Mutating a minibinder against a Clostridium immunity protein 63 domain

The target is an immunity protein 63 domain-containing protein from Clostridium, possibly just one domain of it.

Target sequence: MNIQQIVLNDLNKIVNEEIIGNNLKNIRFDYGDGGYEPGNYVYEDNGLYHYVGVGDRGGIEISKESKNVDEVLYEIYRDITFKEATKYAMINREKGKDWRRILFAKQLEMLRIIGNRFYIKRSNEIQEILKSNPYNDNI

Starting binder sequence: MRRKTVAEIVAEVKARHSSPREIVAAAMRRLQDEIGDAGLTPDEVDEFLDALGSPRSVRRELEGYAPHPNAA

Co-folded model of the target and the binder:
């Protein structure tokens, strides 16, 4: 099963087809690095999985390669679930509460459904974020 | 007295700030002050996030942003 099919199968566990399409419209599968045109590129080459993000000015913002597909999948799923969780949190935020409480809870919920390994990795990252930027429910 | 669009808000913020941190912080405060509890649609949030900058830079700044309640 190629990485595009893996991603489609995993995303179908958490969102509907319209949201999948919206989140994947800027990801090009099997186009190599796209000749460094702006965009996000995911491909396999010689047993290595690649994720290359090219910014609007043509610079490489991320270049991840690994024989372990999960390292590439995590980068994809962290970005997608963060965007969806941000939309949820901004729509449902309440005055007097740090909006990130809803954001992080929603993101972790989605990642746990995809795979516990992604949930654990993001949970550790969130703990580090909160060390530097603790929740602030108080003015 | 017309409510500004999220694109107008981001454009104004980018005119006054150049770092991703300042842009995200100012834009989030502007949304809180000018949109408030009236809410945003999912399309408006997409427009806002797309306008702010690269997805990874925006994520880094948003996950560290804790807006003040009642800050105006």
């Amino acid at each position: 099963m190629n990485i595009q099919q893996i991603v489609l199968n995993d995303l179908n566990k958490i969102v509907n087809e319209e949201i999948i399409g919206n989140n994947l419209k800027n990801i090009r599968f099997d186009y190599g690095d796209g000749g460094y045109e702006p965009g996000n590129y995911v491909y396999e080459d010689n047993g290595l999985y690649h994720y290359v993000g090219v910014g609007d000015r043509g610079g490489i913002e991320i270049s991840k390669e690994s024989k372990n597909v999960d390292e590439v999948l995590y980068e994809i799923y962290r970005d997608i679930t963060f965007k969806e969780a941000t939309k949820y949190a901004m729509i449902n935020r309440e005055k007097g509460k740090d909006w990130r409480r809803i954001l992080f809870a929603k993101q972790l919920e989605m990642l746990r459904i995809i795979g516990n390994r992604f949930y654990i990795k993001r949970s550790n990252e969130i703990q580090e974020i909160l060390k530097s930027n603790p929740y602030n429910d108080n003015i | 007295m017309r409510r500004k669009t999220v694109a107008e808000i981001v454009a104004e913020v980018k005119a006054r700030h150049s770092s991703p941190r300042e842009i995200v912080a100012a834009a989030m405060r502007r949304l809180q002050d000018e949109i408030g509890d009236a809410g945003l649609t999912p399309d408006e949030v997409d427009e806002f996030l797309d306008a702010l900058g690269s997805p990874r830079s925006v994520r880094r700044e948003l996950e560290g942003y804790a807006p003040h309640p009642n800050a105006a």

All structures and changes in binding described here are computed predictions, and none has been measured.

1. The first step makes two binder mutations, L49S and G64Y. L49 in helix 3 rests against target T86, while G64 in helix 4 only grazes target R100 and N133. The variant ranks about level with the start, which remains the running best. S49 now touches target K87, and Y64 lies against target I129 and N133, with a backbone hydrogen bond to the latter. A gain at one site may offset a loss at the other.

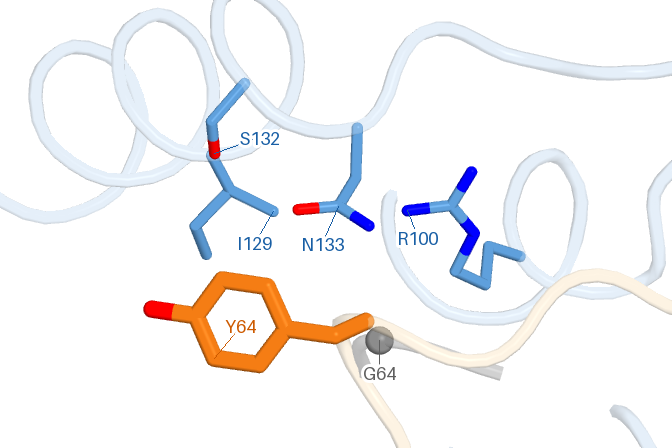
G64Y beside target R100, I129, S132 and N133, with the old side chain in gray, the new one in orange and target residues in blue. The close-ups each come from a single predicted structure, whose polar contacts are dashed; the description keeps to bonds found in a majority of the models.

2. Next come D46I and R59K. Binder D46 in helix 3 forms salt bridges with target K83 and K87. Binder R59 in helix 4 pairs with target D79 and leans on R78 and F82, close to the positive charges of R78 and R122. The result ranks far worse, and no reliable binding pose emerges. Lost charge pairing at position 46 is a plausible cause, though the shorter lysine could contribute.

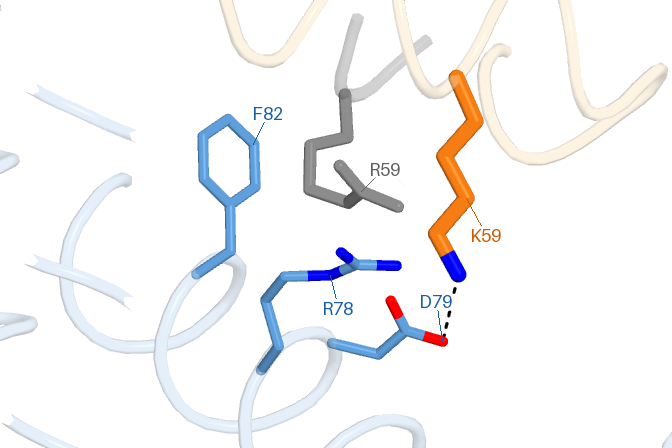
R59K with target R78, D79 and F82.

3. This step combines D37Q and E63W. Binder loop residue D37 just reaches target K95. Binder E63 in helix 4 sits against target F82, F104 and I129, with a salt bridge to R122 and a backbone hydrogen bond to R100. The pair ranks far worse, leaving the binder's placement uncertain. A bulky, neutral tryptophan probably suits the glutamate's site poorly, but it is not tested alone.

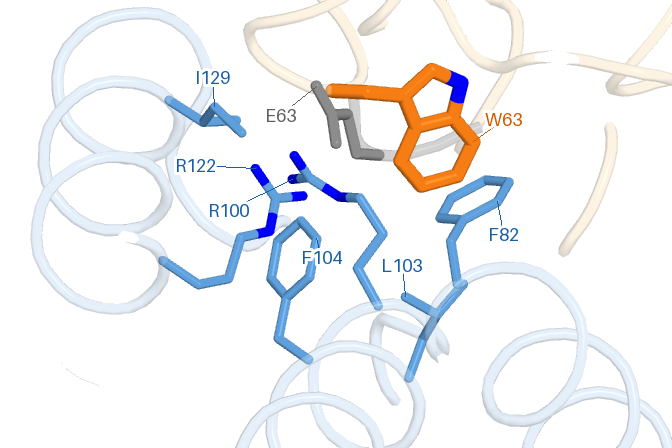
E63W among target F82, R100, F104, R122 and I129.

4. R56I is paired with E63H. Binder R56 in helix 4 hydrogen-bonds to target N40 and Y51, pairs with E61 and touches I62, while binder E63 holds the salt bridge to target R122. This ranks far worse than the running best. With no dependable pose to inspect, the loss of charged side chains is only a candidate explanation.

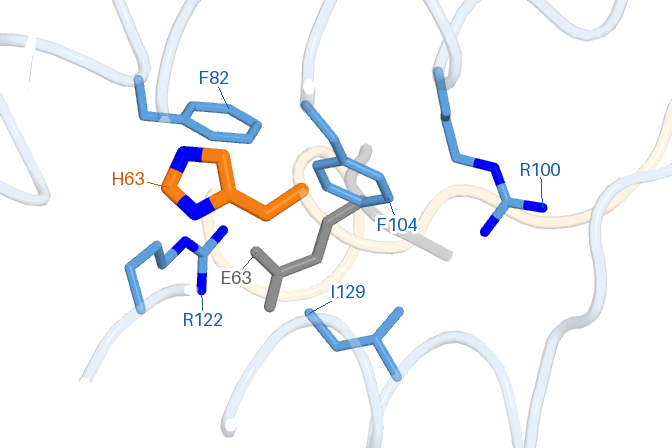
E63H laid onto the earlier design's pose, with target F82, F104, R122 and I129.

5. The mutations here are R59I, replacing the partner of target D79, and P67M, at a loop residue lying against target W99. Together they rank worse. I59 still touches target F82 and M67 still touches target W99, but the D79 salt bridge goes, as does the one from binder R56 to target E61. New polar contacts from binder S54 and R60 apparently do not compensate.

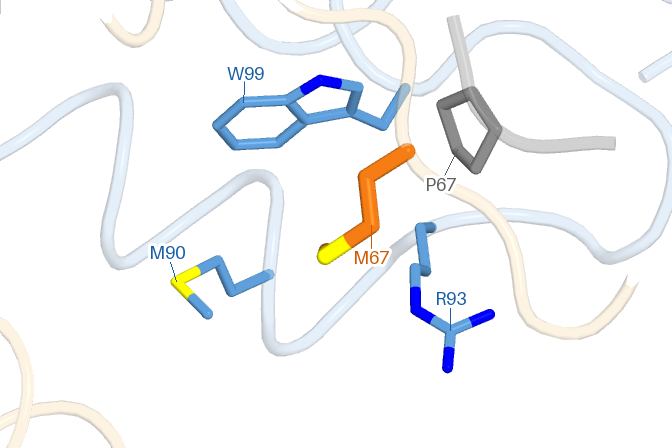
P67M near target M90, R93 and W99.

6. L49F alone puts an aromatic ring where leucine meets target T86. It ranks far worse. F49 keeps that contact and binder L40 gains contact with target M90, while binder D46 and R59 lose their packing against target K87 and R78, respectively. Binder R59 also comes near positively charged target K83. These shifts do not readily explain so large a drop.

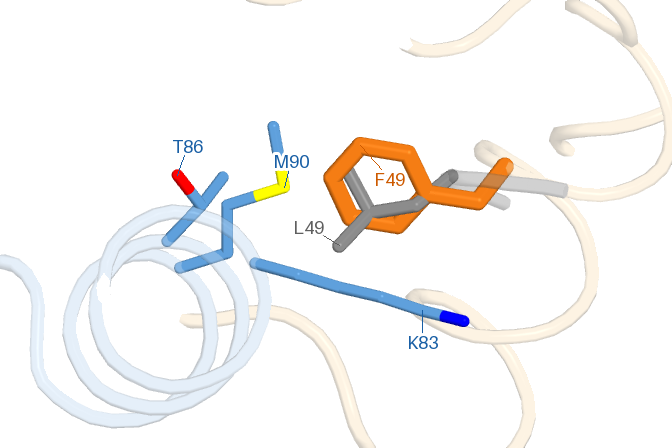
L49F with target K83, T86 and M90.

7. R56K and E63S shorten the binder side chains that pair with target E61 and R122, respectively. The design ranks far worse and cannot be placed on the target with confidence. Serine has neither the charge nor the reach of glutamate, which may matter, although the lysine's share is unknown.

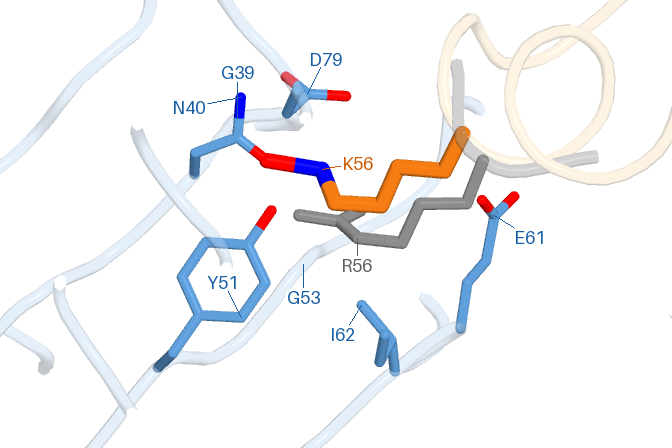
R56K with target N40, Y51, E61, I62 and D79.

8. E63D takes a single methylene out of the side chain that lies along target F82, F104 and I129 and pairs with R122. The variant ranks far worse. The pose shifts, and D63 keeps target R122 and I129 but loses the aromatic contacts and the backbone hydrogen bond to R100. It also ends up near acidic target E125. Charge alone seems insufficient: glutamate's length probably lets it pack and form the salt bridge at once.

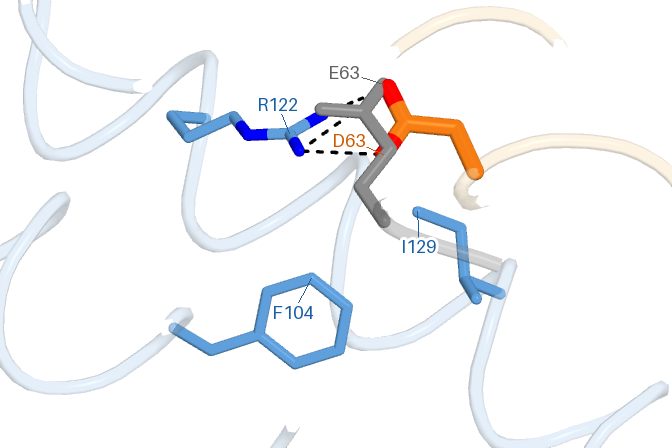
E63D with target F104, R122 and I129, the old binder laid onto the new pose.

9. R59I now comes with L62N. Binder R59 contacts target R78, D79 and F82, and binder L62, a turn along helix 4, nestles against target F82 and W99. This combination ranks far worse, with no trustworthy pose. A polar amide is likely a poor match for those aromatic rings, on top of the charge lost at position 59.

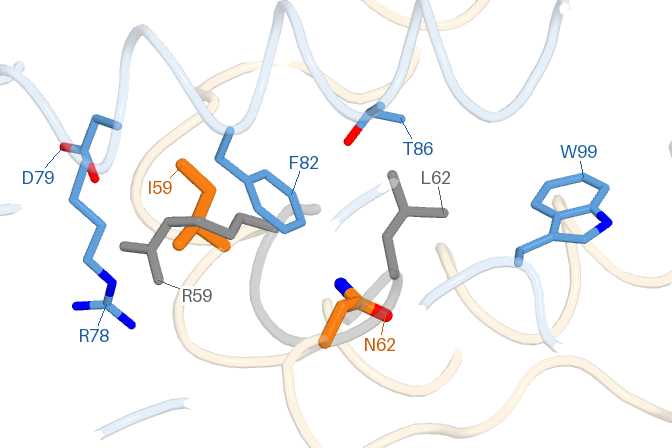
R59I and L62N with target R78, D79, F82, T86 and W99.

10. T41I and P42V sit where a binder loop enters helix 3. T41 has no lasting contact with the target, and P42 touches target I91. The ranking is essentially unchanged, so neither mutation is kept. V42 preserves the contact with target I91 and I41 merely brushes it, while binder M28 and V45 gain some packing. This edge appears to tolerate another small nonpolar residue.

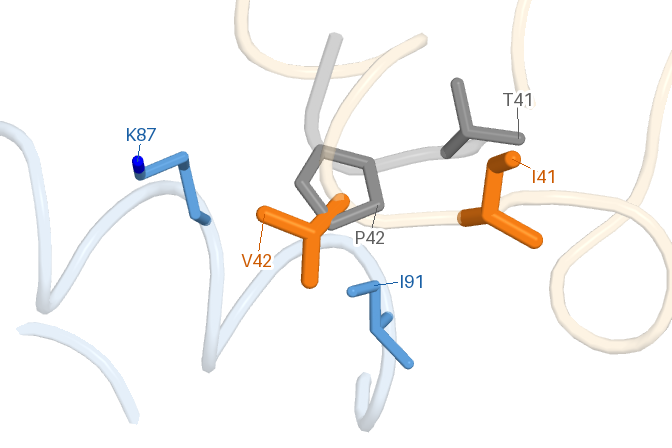
T41I and P42V beside target K87 and I91.

11. D46M replaces the acid facing target K83 and K87, and S54K changes a binder loop residue that lightly touches target E61. The outcome ranks far worse, and the prediction settles on no clear pose. As in step 2, removing the charge of binder D46 is a reasonable suspect, but a second mutation again clouds the reading.

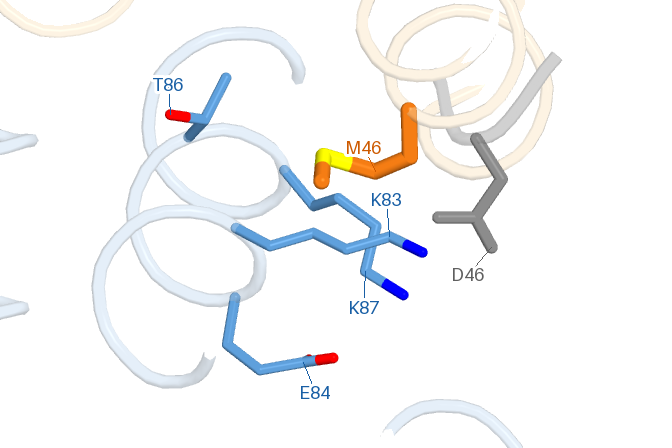
D46M laid onto the earlier design's pose, with target K83, E84, T86 and K87.

12. E63D is combined with Y65I. Binder E63 reaches across target F82 and F104 to R122, and binder loop residue Y65 makes backbone hydrogen bonds to target W99 and R100. These rank far worse, with the pose unresolved. Step 8 suggests that E63D could account for the drop, so little can be said about Y65I.

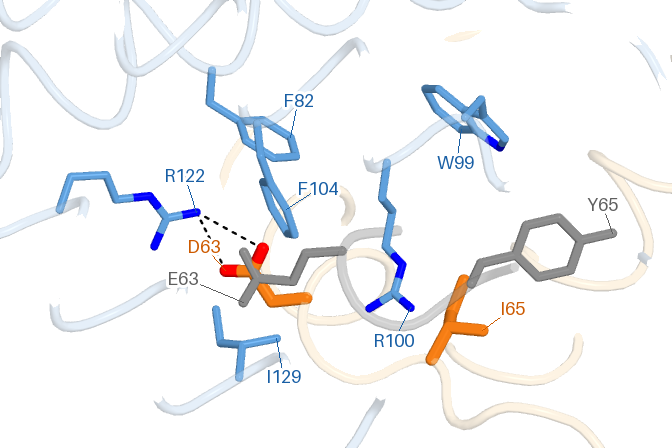
E63D and Y65I with target F82, W99, R100, F104, R122 and I129.

13. R59F swaps the arginine that contacts target R78, D79 and F82 for a neutral ring. On its own it ranks worse. F59 lies against target F82 and K83 but cannot pair with D79, and binder R56 loses its links to target N40 and E61. The salt bridge from position 59 seems worth more than relief from the nearby positive charges.

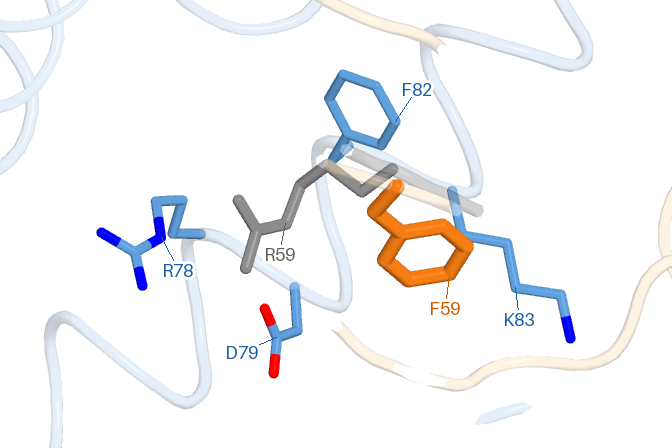
R59F with target R78, D79, F82 and K83.

14. L62V shrinks the residue against target F82 and W99, while A66R extends a loop residue that skims target D98, R100 and N136. The pair ranks worse, leaving the start as the running best. V62 still meets both rings, and R66 hydrogen-bonds to target N133 and the backbone of S132. The contacts do not explain the loss, though valine may fill the space less well or favor the helix less.

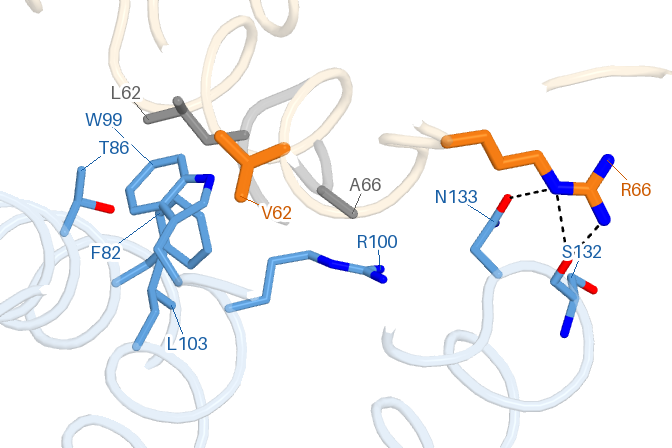
L62V and A66R with target F82, W99, R100, S132 and N133.

15. R56S cuts back the long side chain that reaches target N40, Y51, E61 and I62. This variant ranks better and becomes the running best. S56 hardly contacts target E61 and D79, but binder D50 gains a salt bridge with target K25, and binder P55 settles against target D79. The smaller residue may let its neighbors seat better, even though binder D46 now lies near acidic target E84.

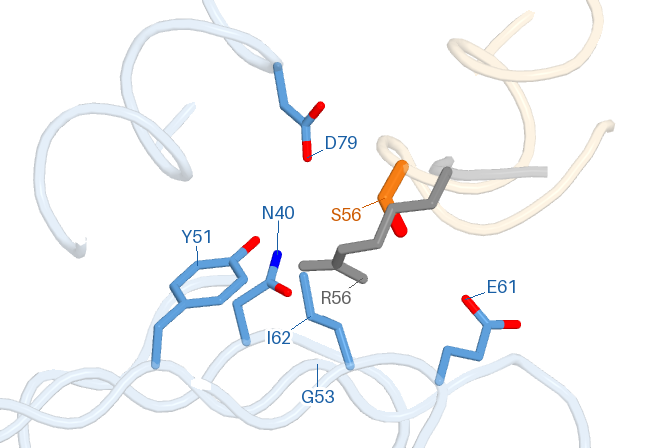
R56S with target N40, Y51, E61, I62 and D79.

16. Working from the R56S design, this step makes S54N and the reversion S56R. Binder S54 now hydrogen-bonds to target E61, which S56 only grazes. The result ranks worse. N54 keeps the hydrogen bond and R56 regains target N40, E61 and I62, but the new contacts of binder D50 and P55 disappear. That fits the idea that arginine here costs its neighbors their contacts.

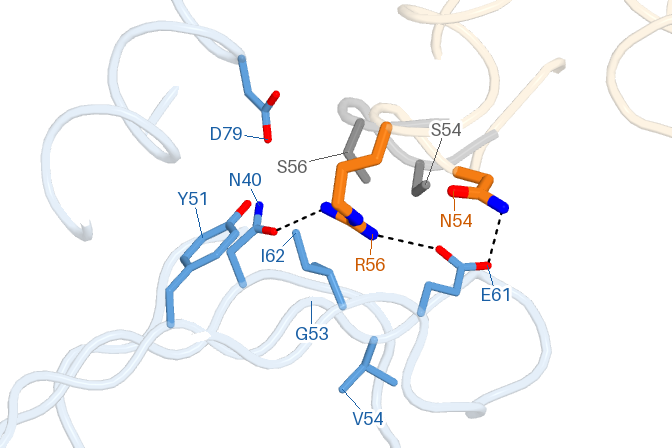
S54N and S56R with target N40, Y51, G53, E61 and I62.

17. G64R adds a long, charged side chain where glycine faintly contacts target R100 and N133. It ranks worse than the running best. R64 makes a backbone hydrogen bond to target N133, but the pose shifts and binder R59 loses its salt bridge with target D79. Binder R60 pairs with target E75 while approaching positively charged R78. The rearrangement may cost more than it gains in this background.

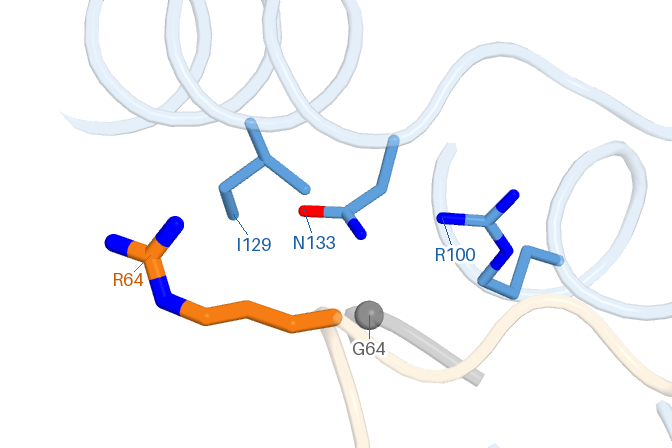
G64R near target R100, I129 and N133.

18. S56R and G64R enlarge two small binder residues, one lightly touching target E61 and D79 and the other target R100 and N133. The double mutant ranks worse. R56 forms a broad polar network, including salt bridges to target E61 and D79, and R64 rests on target N133. However, binder D46 loses its salt bridge to target K83, and binder D50 loses target K25. Those helix 3 pairings plausibly matter more.

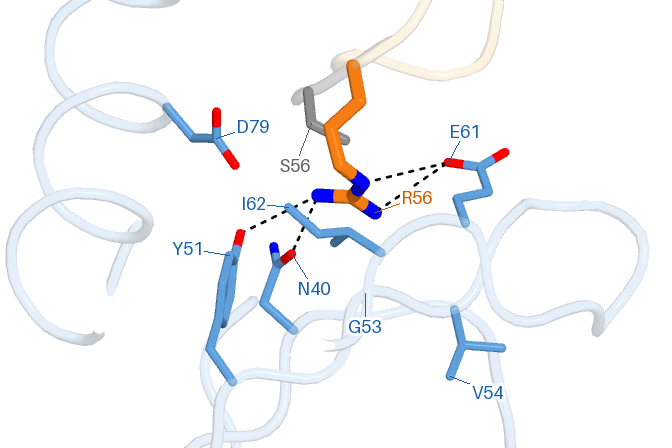
S56R with target N40, Y51, E61, I62 and D79.

19. L49Y is introduced with G64R. Binder L49 contacts target T86, and binder G64 sits at the fringe of target R100 and N133. This design ranks better and takes over as the running best. Y49 spreads across target F82, K83 and T86, and R64 lies against target N133. Binder M28 also gains target M90, and binder D37 pairs with target K95. Since G64R alone ranks worse, the tyrosine appears to make the difference, though it is never tested without R64. A ring alone may not suffice, given step 6, so the hydroxyl or the changed background could matter.

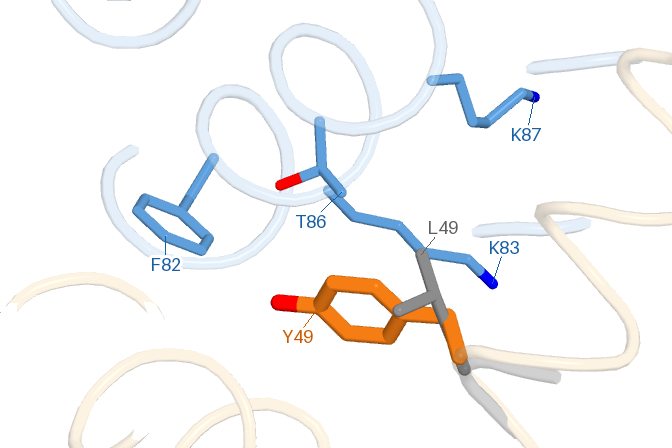
L49Y with target F82, K83, T86 and K87.

The best design overall carries L49Y, R56S and G64R. It ranks far better than the start, and its interface is predicted with confidence.

Final binder sequence: MRRKTVAEIVAEVKARHSSPREIVAAAMRRLQDEIGDAGLTPDEVDEFYDALGSPSSVRRELERYAPHPNAA

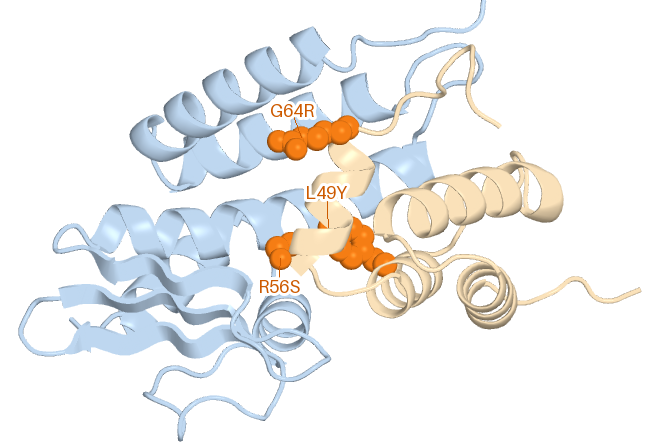
The whole final complex, with the target in pale blue, the binder in pale orange and the side chains that differ from the start as orange spheres.

The predictions favor a binder whose helices 3 and 4 combine charge pairing with packing around target F82. On helix 4, they favor glutamate at binder position 63, long enough to lie along target F82, F104 and I129 while pairing with R122. Arginine suits position 59, opposite target D79, and a small residue such as serine suits position 56. Leucine at 62, against target F82 and W99, looks worth keeping, although it is only changed alongside other mutations.

On helix 3, the favored design has acids at binder positions 46 and 50 facing target K25, K83 and K87. It has tyrosine at 49 covering target F82, K83 and T86, in company with binder S56 and R64. Nonpolar binder residues M28, P42, V45 and F48 cover the target patch around M90, I91 and W99.

The predictions argue against shortening or replacing binder E63, putting a hydrophobic residue at 59, restoring arginine at 56, or making L49F or G64R alone. With less certainty, they also disfavor neutralizing binder D46. Extra contacts from one large side chain tend not to improve predicted binding when salt bridges elsewhere are lost in exchange.